The target is a HEPN AbiU2-like domain-containing protein from Pseudomonas.

Target sequence: MGELDLNGSRGYFKDLAGPAFDDFWCAYQADRPLDRRNFSLVYRRLIAACMLLNHFSDKIAAEFWPGVKKGEDRLKKLEPLIEAVSPAALLKLNACRHFSNDLKHVANKLHSFGSRPRNPGYDDPGEHDVFCFFMKYQDKADPVDLCIAAGDAFNFWRGYYSHEFRL

Starting nanobody, numbered sequentially along the chain: QVQLVESGGGLVQAGGSLRLSCAASGFTFGSVAMAWYRQAPGKEREWVAAISPSGGSTKYADSVKGRFTISRDNAKNTVYLQMNSLKPEDTAVYYCYVYYPTDYWGQGTQVTVSA

Predicted complex (target, then binder):
Amino acid sequence: MGELDLNGSRGYFKDLAGPAFDDFWCAYQADRPLDRRNFSLVYRRLIAACMLLNHFSDKIAAEFWPGVKKGEDRLKKLEPLIEAVSPAALLKLNACRHFSNDLKHVANKLHSFGSRPRNPGYDDPGEHDVFCFFMKYQDKADPVDLCIAAGDAFNFWRGYYSHEFRL
Amino acid sequence: QVQLVESGGGLVQAGGSLRLSCAASGFTFGSVAMAWYRQAPGKEREWVAAISPSGGSTKYADSVKGRFTISRDNAKNTVYLQMNSLKPEDTAVYYCYVYYPTDYWGQGTQVTVSA
């Protein structure tokens, strides 16, 4: 059994944020009817994945800049580093953060929802499409597909830990 | 970390059979669709077959319909490709594939069908 360190960003990613994303992705990609029960299941797991990825971002920023007191100041240092690697990933990471922060409000700011094919690139054998959840993140930009944003956010950090790039 | 490991390739005479296996790890196997692709020398990688998360639905490329069968064992985290009535044109590297949350490919297993 490996060391479990939920205070460190690597352990948090490996044992909390990553598993929460996996639970979401599996529910999101499952071949299930597009009914209210399954909508709720996928949406709840999307919420958990985005919240834990957001908290992970706070943890890794704190490790990069332990002397910077305010979390928002740490994130402002982290964002240019992410942008230098991928402006698209920064957009998706910020969409997940905005979604996670918005959930604290009484009114939900989900722009719209719908469905689309499960897999690109081949004739999908499943009977059902997958859910889409759209959020308006920036005033003049198209709404963000939160399921894709969560996937891109997770994949960015997976790539970081796999040494595909440096920050 | 997602890993896909193919096995079962080899040299076989035309008309023969092979069964490929792909052992999967690093994700909840039973909740995602799986697919096989192949790539012949000098050609683009092409889709061969796909199977739904439960294994209840399958689809095949026209070139392999009736000869190939995709299946899965969710208890063993394994997807299979049973290849019957093999032809020299089936000669290729066969790749296991999953989308989570990006494309993941196995290392491939060589199938060579001699005349």

All structures and binding outcomes here are computed, not measured.

## Variant 1: Phe27Arg + Ser52Trp

The nanobody's Phe27, in CDR1, has no stable target contact, and Ser52, in CDR2, grazes the target's Pro125. The variant ranks far worse than the starting design and cannot be reliably placed on the target. Tryptophan may be too bulky beside Pro125, though the arginine could also be responsible.

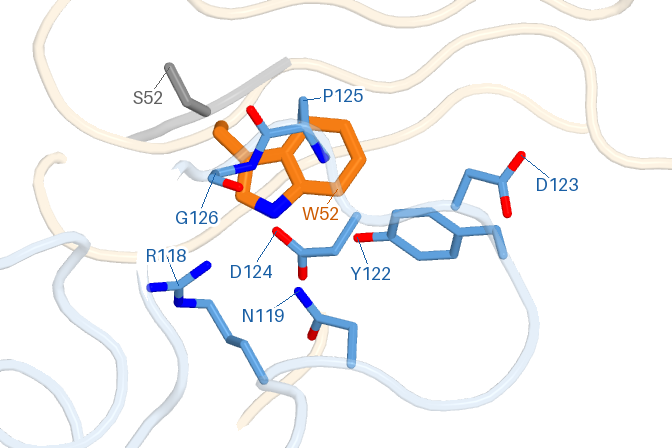
Ser52Trp overlaid on the parent's pose near target Asp124 and Pro125, with old side chains gray, new ones orange and target residues blue. Throughout, dashed lines are the polar contacts of just the one model drawn; the description keeps to bonds found in a majority of the models.

## Variant 2: Thr28Ser + Tyr99Ile

Thr28 in CDR1 hydrogen-bonds to target Asp22 and rests against Cys26. Tyr99 in CDR3 meets target Trp25 through packing and a backbone hydrogen bond. The pair is predicted to be very harmful, and no dependable pose emerges. Losing the aromatic ring or threonine's methyl group could loosen the grip on this helix.

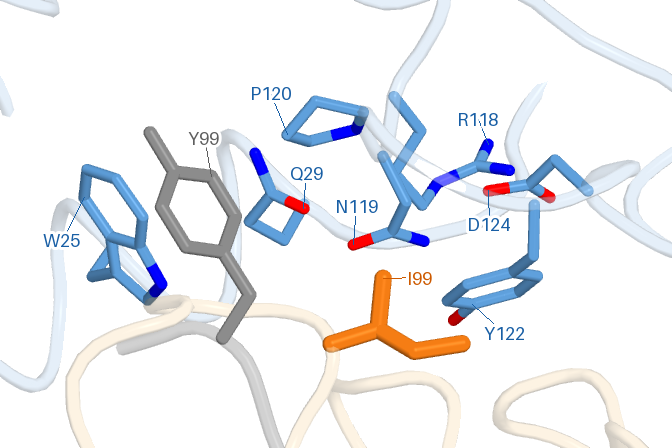
Tyr99Ile overlaid on the parent's pose, near target Trp25 and Tyr122.

## Variant 3: Phe27Leu + Ser52Gly

The nanobody's uninvolved Phe27 becomes a smaller hydrophobic residue, and Ser52, at the edge of target Pro125, loses its side chain. The variant ranks far better and becomes the parent.

Neither new residue adds a contact. Elsewhere, Ala33 now packs against target Asp124, and framework Tyr37 meets target Gly121 and hydrogen-bonds to its backbone. The nanobody gives up Ser31's packing on Cys26, Ser57's on Pro125 and Lys59's bond to the Asp124 backbone. Glycine may let the target loop settle differently, but leucine's share is unknown.

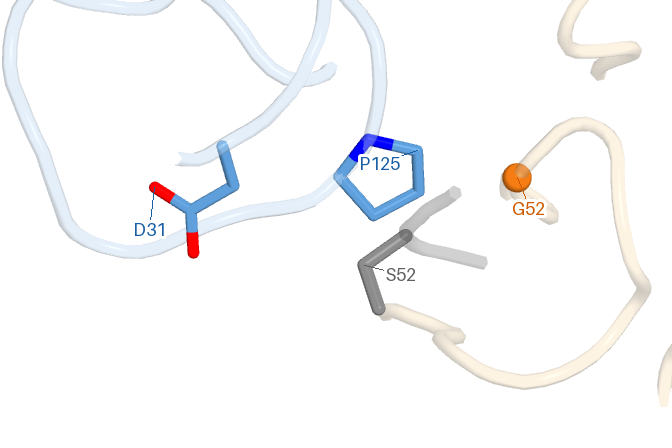
Ser52Gly, with target Asp31 and Pro125.

## Variant 4: Ser31Lys + Ala33Val

In CDR1, Ser31 only brushes target Cys26, while Ala33 lies against target Asp124. Together the mutations are predicted to strengthen binding, and both carry forward.

Lys31 forms a salt bridge with target Asp23 and packs on Cys26. Val33 reaches target Gln29, Asp123 and Asp124. Ser57 gains a hydrogen bond to target Asp124 and packing on Pro125, and Tyr100 packs on target Asp22, while Tyr37 and Pro53 lose some packing. A complementary charge and a better-filled gap probably both contribute.

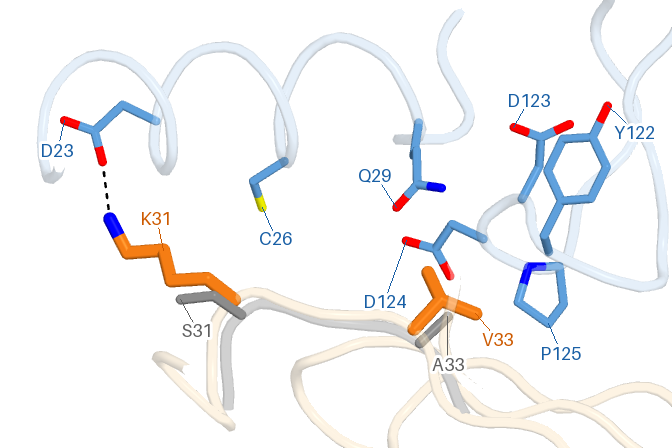
Ser31Lys and Ala33Val, with target Asp23, Cys26, Gln29, Asp123 and Asp124.

## Variant 5: Tyr99Phe + Tyr100Lys

In CDR3, Tyr99 lies against target Trp25 and Tyr122. Tyr100 contacts target Phe21, Trp25 and Phe154 and hydrogen-bonds to Asp22. The variant is predicted to bind far more weakly, and its position is uncertain. Phenylalanine drops only a hydroxyl, so suspicion falls more on lysine, a poor substitute for a ring in an aromatic cluster.

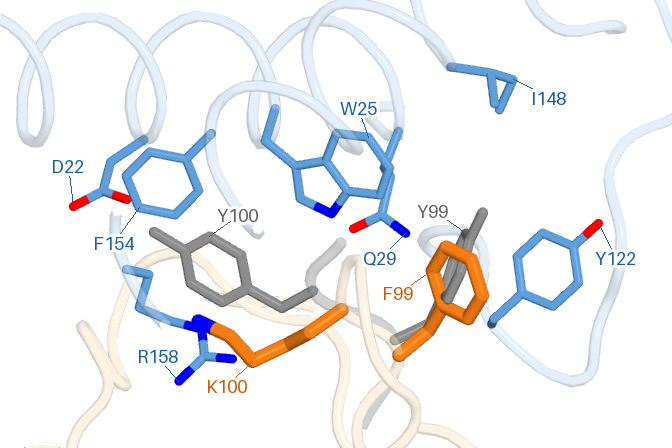
Tyr99Phe and Tyr100Lys overlaid on the parent's pose, near target Asp22, Trp25, Tyr122 and Phe154.

## Variant 6: Pro53Tyr + Tyr100Arg

Pro53 in CDR2 skims target Cys26 and Asp124, and Tyr100 sits among the target's aromatic residues. The changes are predicted to destabilize the complex severely, leaving no trustworthy pose. Arginine could in principle pair with target Asp22, but probably cannot replace tyrosine's packing. Removing proline may also alter CDR2's shape.

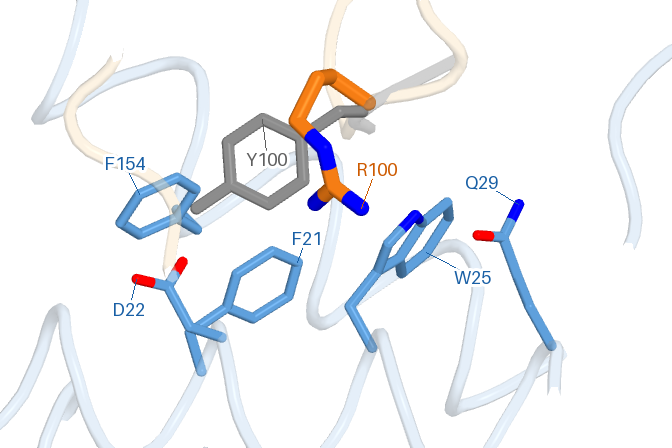
Tyr100Arg overlaid on the parent's pose, near target Phe21, Asp22, Trp25 and Phe154.

## Variant 7: Gly52Asp + Ser57Gly

Gly52 lightly touches target Asp124 and Pro125. Ser57, also in CDR2, hydrogen-bonds to the first and packs on the second. This variant ranks far worse. Asp52 presses against target Asp124, while Gly57 loses the hydrogen bond and scarcely reaches Pro125. Trading a hydrogen-bond donor for a nearby like charge is a plausible cause.

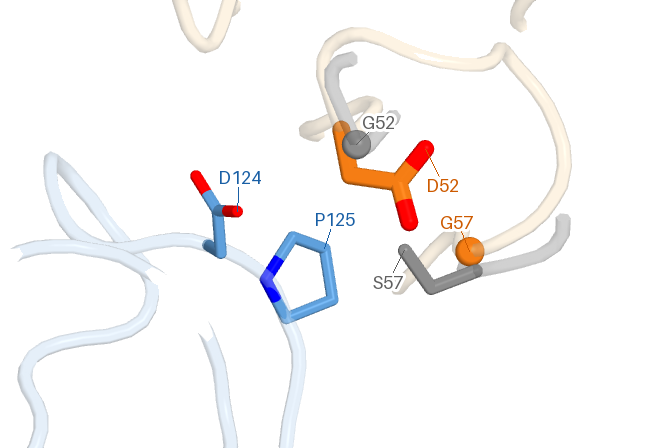
Gly52Asp and Ser57Gly, with target Asp124 and Pro125.

## Variant 8: Val33Ile + Gly52Tyr

Val33 fits against target Gln29, Asp123 and Asp124, and Gly52 borders Asp124 and Pro125. Enlarging both is predicted to weaken binding greatly. No reliable pose is found, perhaps because the two residues crowd the same stretch of target loop.

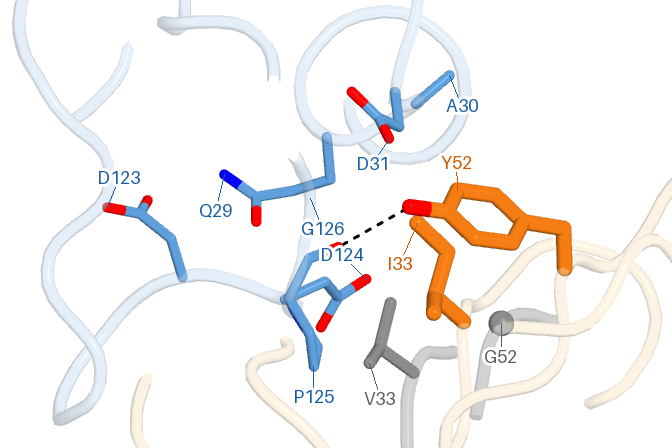
Val33Ile and Gly52Tyr, with target Gln29, Asp123, Asp124 and Pro125.

## Variant 9: Ser57Leu + Tyr104Glu

Ser57 hydrogen-bonds to target Asp124, and Tyr104 in CDR3 to target Asn155 and Arg158. The variant ranks far below the parent, with its placement unresolved. Leucine cannot keep serine's bond, and glutamate, although opposite in charge to Arg158, lacks tyrosine's reach and broad face. Either loss could matter.

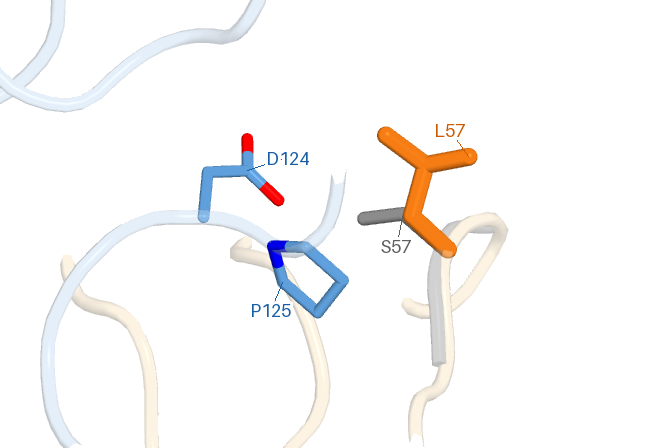
Ser57Leu overlaid on the parent's pose, near target Asp124 and Pro125.

## Variant 10: Gly52Arg + Pro53Tyr

Both CDR2 residues have only glancing contacts, Gly52 with target Asp124 and Pro125, and Pro53 with target Cys26 and Asp124. The combination is predicted to be very harmful.

Arg52 makes a salt bridge with target Asp124, and Tyr53 packs on Cys26. However, the nanobody shifts: Val33 leaves target Asp123 and Asp124, and framework Trp47 loses its hydrogen bond to the target's Pro120 backbone. The new contacts seem to cost more in overall fit than they return.

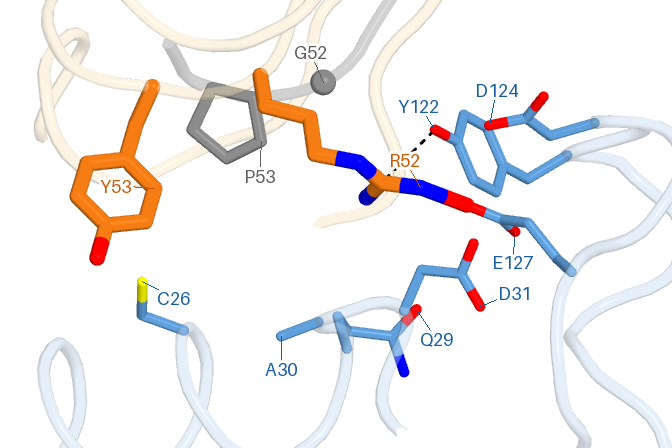
Gly52Arg and Pro53Tyr, with target Cys26 and Asp124.

## Variant 11: Ala50Ile + Tyr99Ile

Ala50 in CDR2 just reaches target Pro120 and Pro125, while Tyr99 spans target Trp25 and Tyr122. Predicted binding is far weaker, and no clear pose results. Ile99 also appeared in variant 2, which suggests the ring matters, though Ile50 could crowd the prolines too.

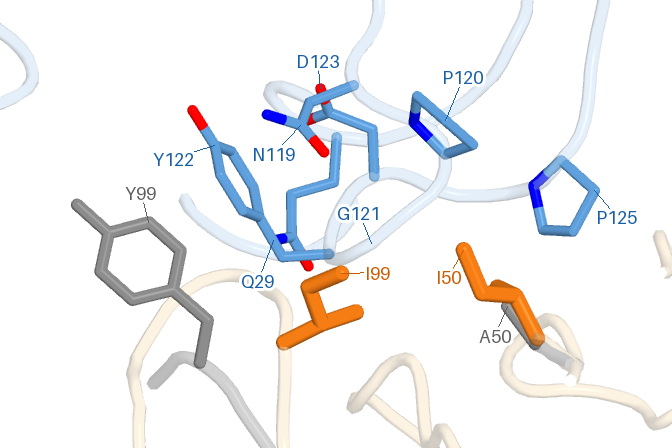
Ala50Ile and Tyr99Ile overlaid on the parent's pose, near target Pro120, Tyr122 and Pro125.

## Variant 12: Val33Ile + Pro53Thr

Val33 contacts target Gln29, Asp123 and Asp124, and Pro53 grazes target Cys26 and Asp124. These modest substitutions rank far worse. Ile33 exchanges target Gln29 for Tyr122, and Thr53 remains peripheral. Ser57's hydrogen bond moves from target Asp124 to the Pro125 backbone, and Tyr100 stops packing on target Asp22. Such small changes do not readily explain so large a drop.

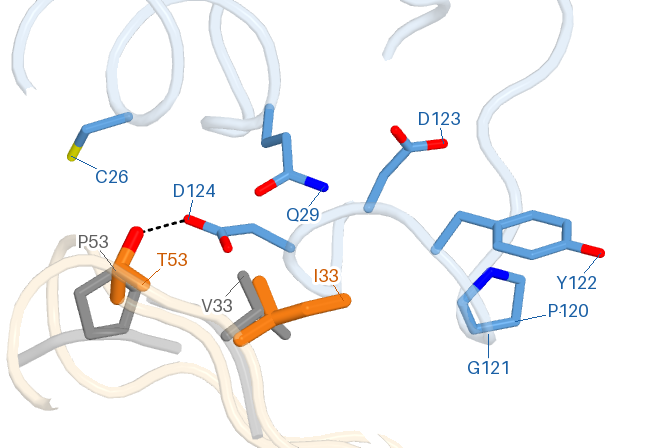
Val33Ile and Pro53Thr, with target Cys26, Gln29, Tyr122, Asp123 and Asp124.

## Variant 13: Ala50Tyr + Pro53Ile

Ala50 sits at the fringe of target Pro120 and Pro125, and Pro53 at that of target Cys26 and Asp124. The larger side chains are predicted to destabilize the complex greatly, and the pose is indeterminate. Light contact here may mean there is little spare room.

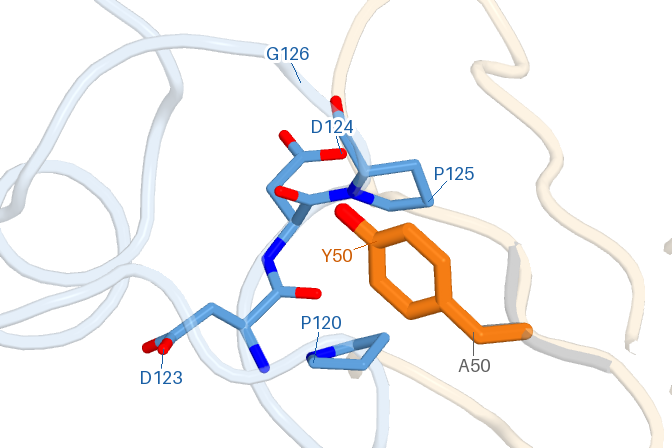
Ala50Tyr overlaid on the parent's pose, near target Pro120 and Pro125.

## Variant 14: Lys31Ser + Gly52Ser

Lys31, which pairs with target Asp23, and Gly52, which borders target Asp124 and Pro125, both return to serine. The variant is predicted to bind much more weakly. The salt bridge disappears, Ser52 makes no lasting contact, and the pose shifts, pulling Val33 off target Asp124 and Trp47 off target Pro120. At least one of the two replaced residues evidently supports the parent's fit.

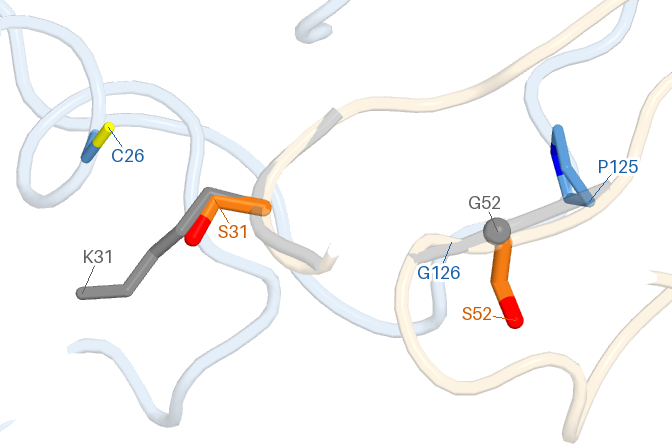
Lys31Ser and Gly52Ser near target Cys26 and Pro125, with the parent overlaid on the variant's pose.

## Variant 15: Pro53Leu + Lys59Thr

Pro53 brushes target Cys26 and Asp124, while Lys59, also in CDR2, lies along target Pro120 and Pro125. The result ranks far worse and has no credible pose. Threonine is probably too short to cover both target prolines, and losing Pro53 may again disturb CDR2.

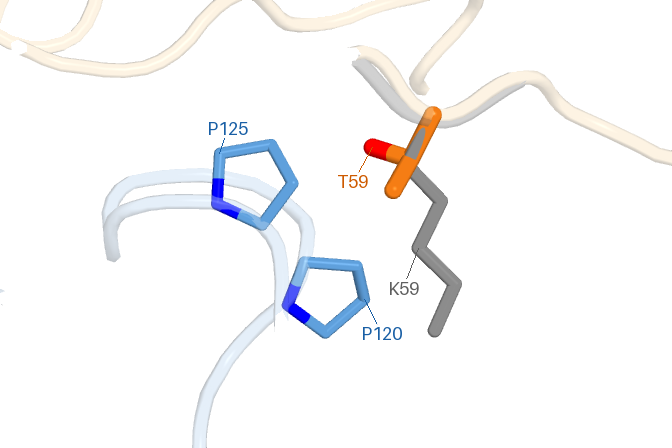
Lys59Thr overlaid on the parent's pose, near target Pro120 and Pro125.

## Variant 16: Thr58Trp + Tyr100Pro

Thr58 in CDR2 has slight contact with target Pro125, whereas Tyr100 engages target Phe21, Asp22, Trp25 and Phe154. The mutations are predicted to weaken binding sharply, and the nanobody cannot be placed with confidence. Proline removes both the aromatic ring and its hydroxyl and may bend CDR3. Tryptophan's part is unclear.

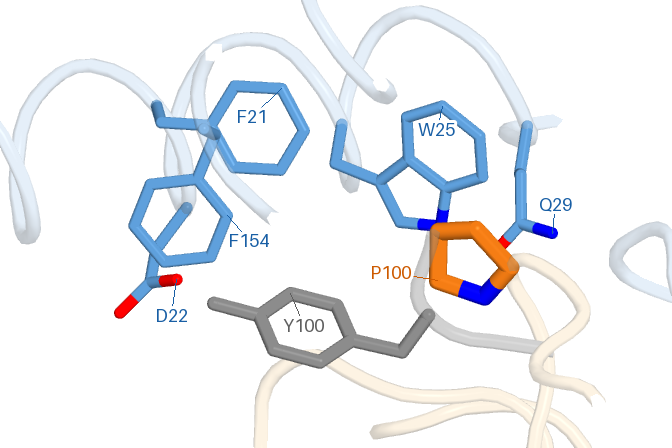
Tyr100Pro overlaid on the parent's pose, near target Phe21, Asp22, Trp25 and Phe154.

## Variant 17: Thr102Ile + Tyr104Trp

In CDR3, Thr102 scarcely meets target Asn155, and Tyr104 hydrogen-bonds to target Asn155 and Arg158. The variant is predicted to bind more tightly, and both mutations are kept. Ile102 packs against Asn155 and Trp104 against Arg158. Broader packing, possibly including a cation–π interaction, appears to outweigh the lost hydrogen bonds, though the two contributions cannot be separated.

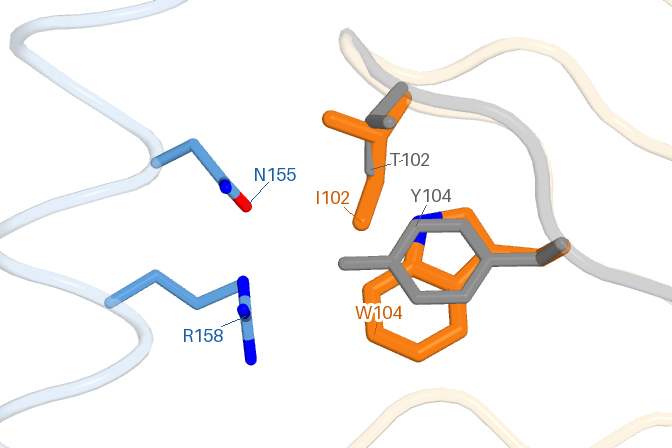
Thr102Ile and Tyr104Trp, with target Asn155 and Arg158.

## What the predictions favor

Variant 17 is the best design. It carries Phe27Leu + Ser31Lys + Ala33Val + Ser52Gly + Thr102Ile + Tyr104Trp, ranks far better than the start and has a confidently predicted interface.

Final sequence: QVQLVESGGGLVQAGGSLRLSCAASGLTFGKVVMAWYRQAPGKEREWVAAIGPSGGSTKYADSVKGRFTISRDNAKNTVYLQMNSLKPEDTAVYYCYVYYPIDWWGQGTQVTVSA

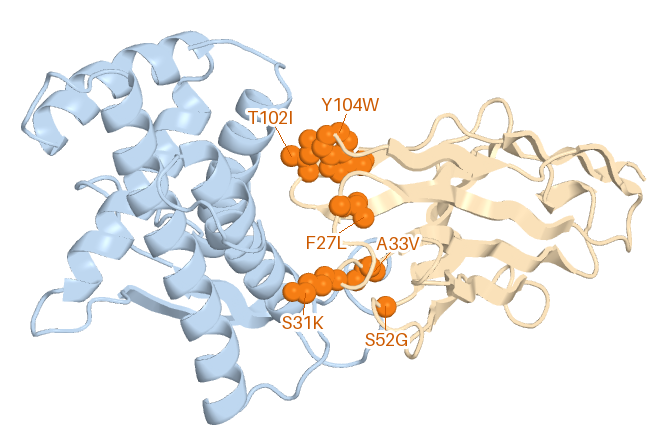
The final complex, with the target pale blue, the nanobody pale orange and side chains that differ from the start as orange spheres.

Mutations came in pairs, so preferences at single positions are inferences. On the target's helices, the predictions favor CDR3's Tyr99, Tyr100 and Pro101 over the patch formed by Phe21, Trp25 and Phe154. Beside it, they favor hydrophobic Ile102 and aromatic Trp104 against target Asn155 and Arg158. The target's acidic Asp22 suits the hydroxyls of Thr28 and Tyr100, and its Asp23 suits positively charged Lys31.

Along the target loop from Pro120 to Pro125, the predictions favor a compact nanobody surface: small Ala50 and Gly52, medium-sized Val33, Pro53 retained, and Ser57 donating a hydrogen bond to target Asp124. Around these, Tyr37 and Trp47 bond to the loop's backbone, Tyr97 packs on target Tyr122, and the long Lys59 covers both target prolines.

They disfavor added bulk at nanobody positions 50, 52 and 53, a negative charge facing target Asp124, and the loss of either tyrosine at 99 or 100. Even a new salt bridge is not favored when it comes with a disrupted fit along the loop.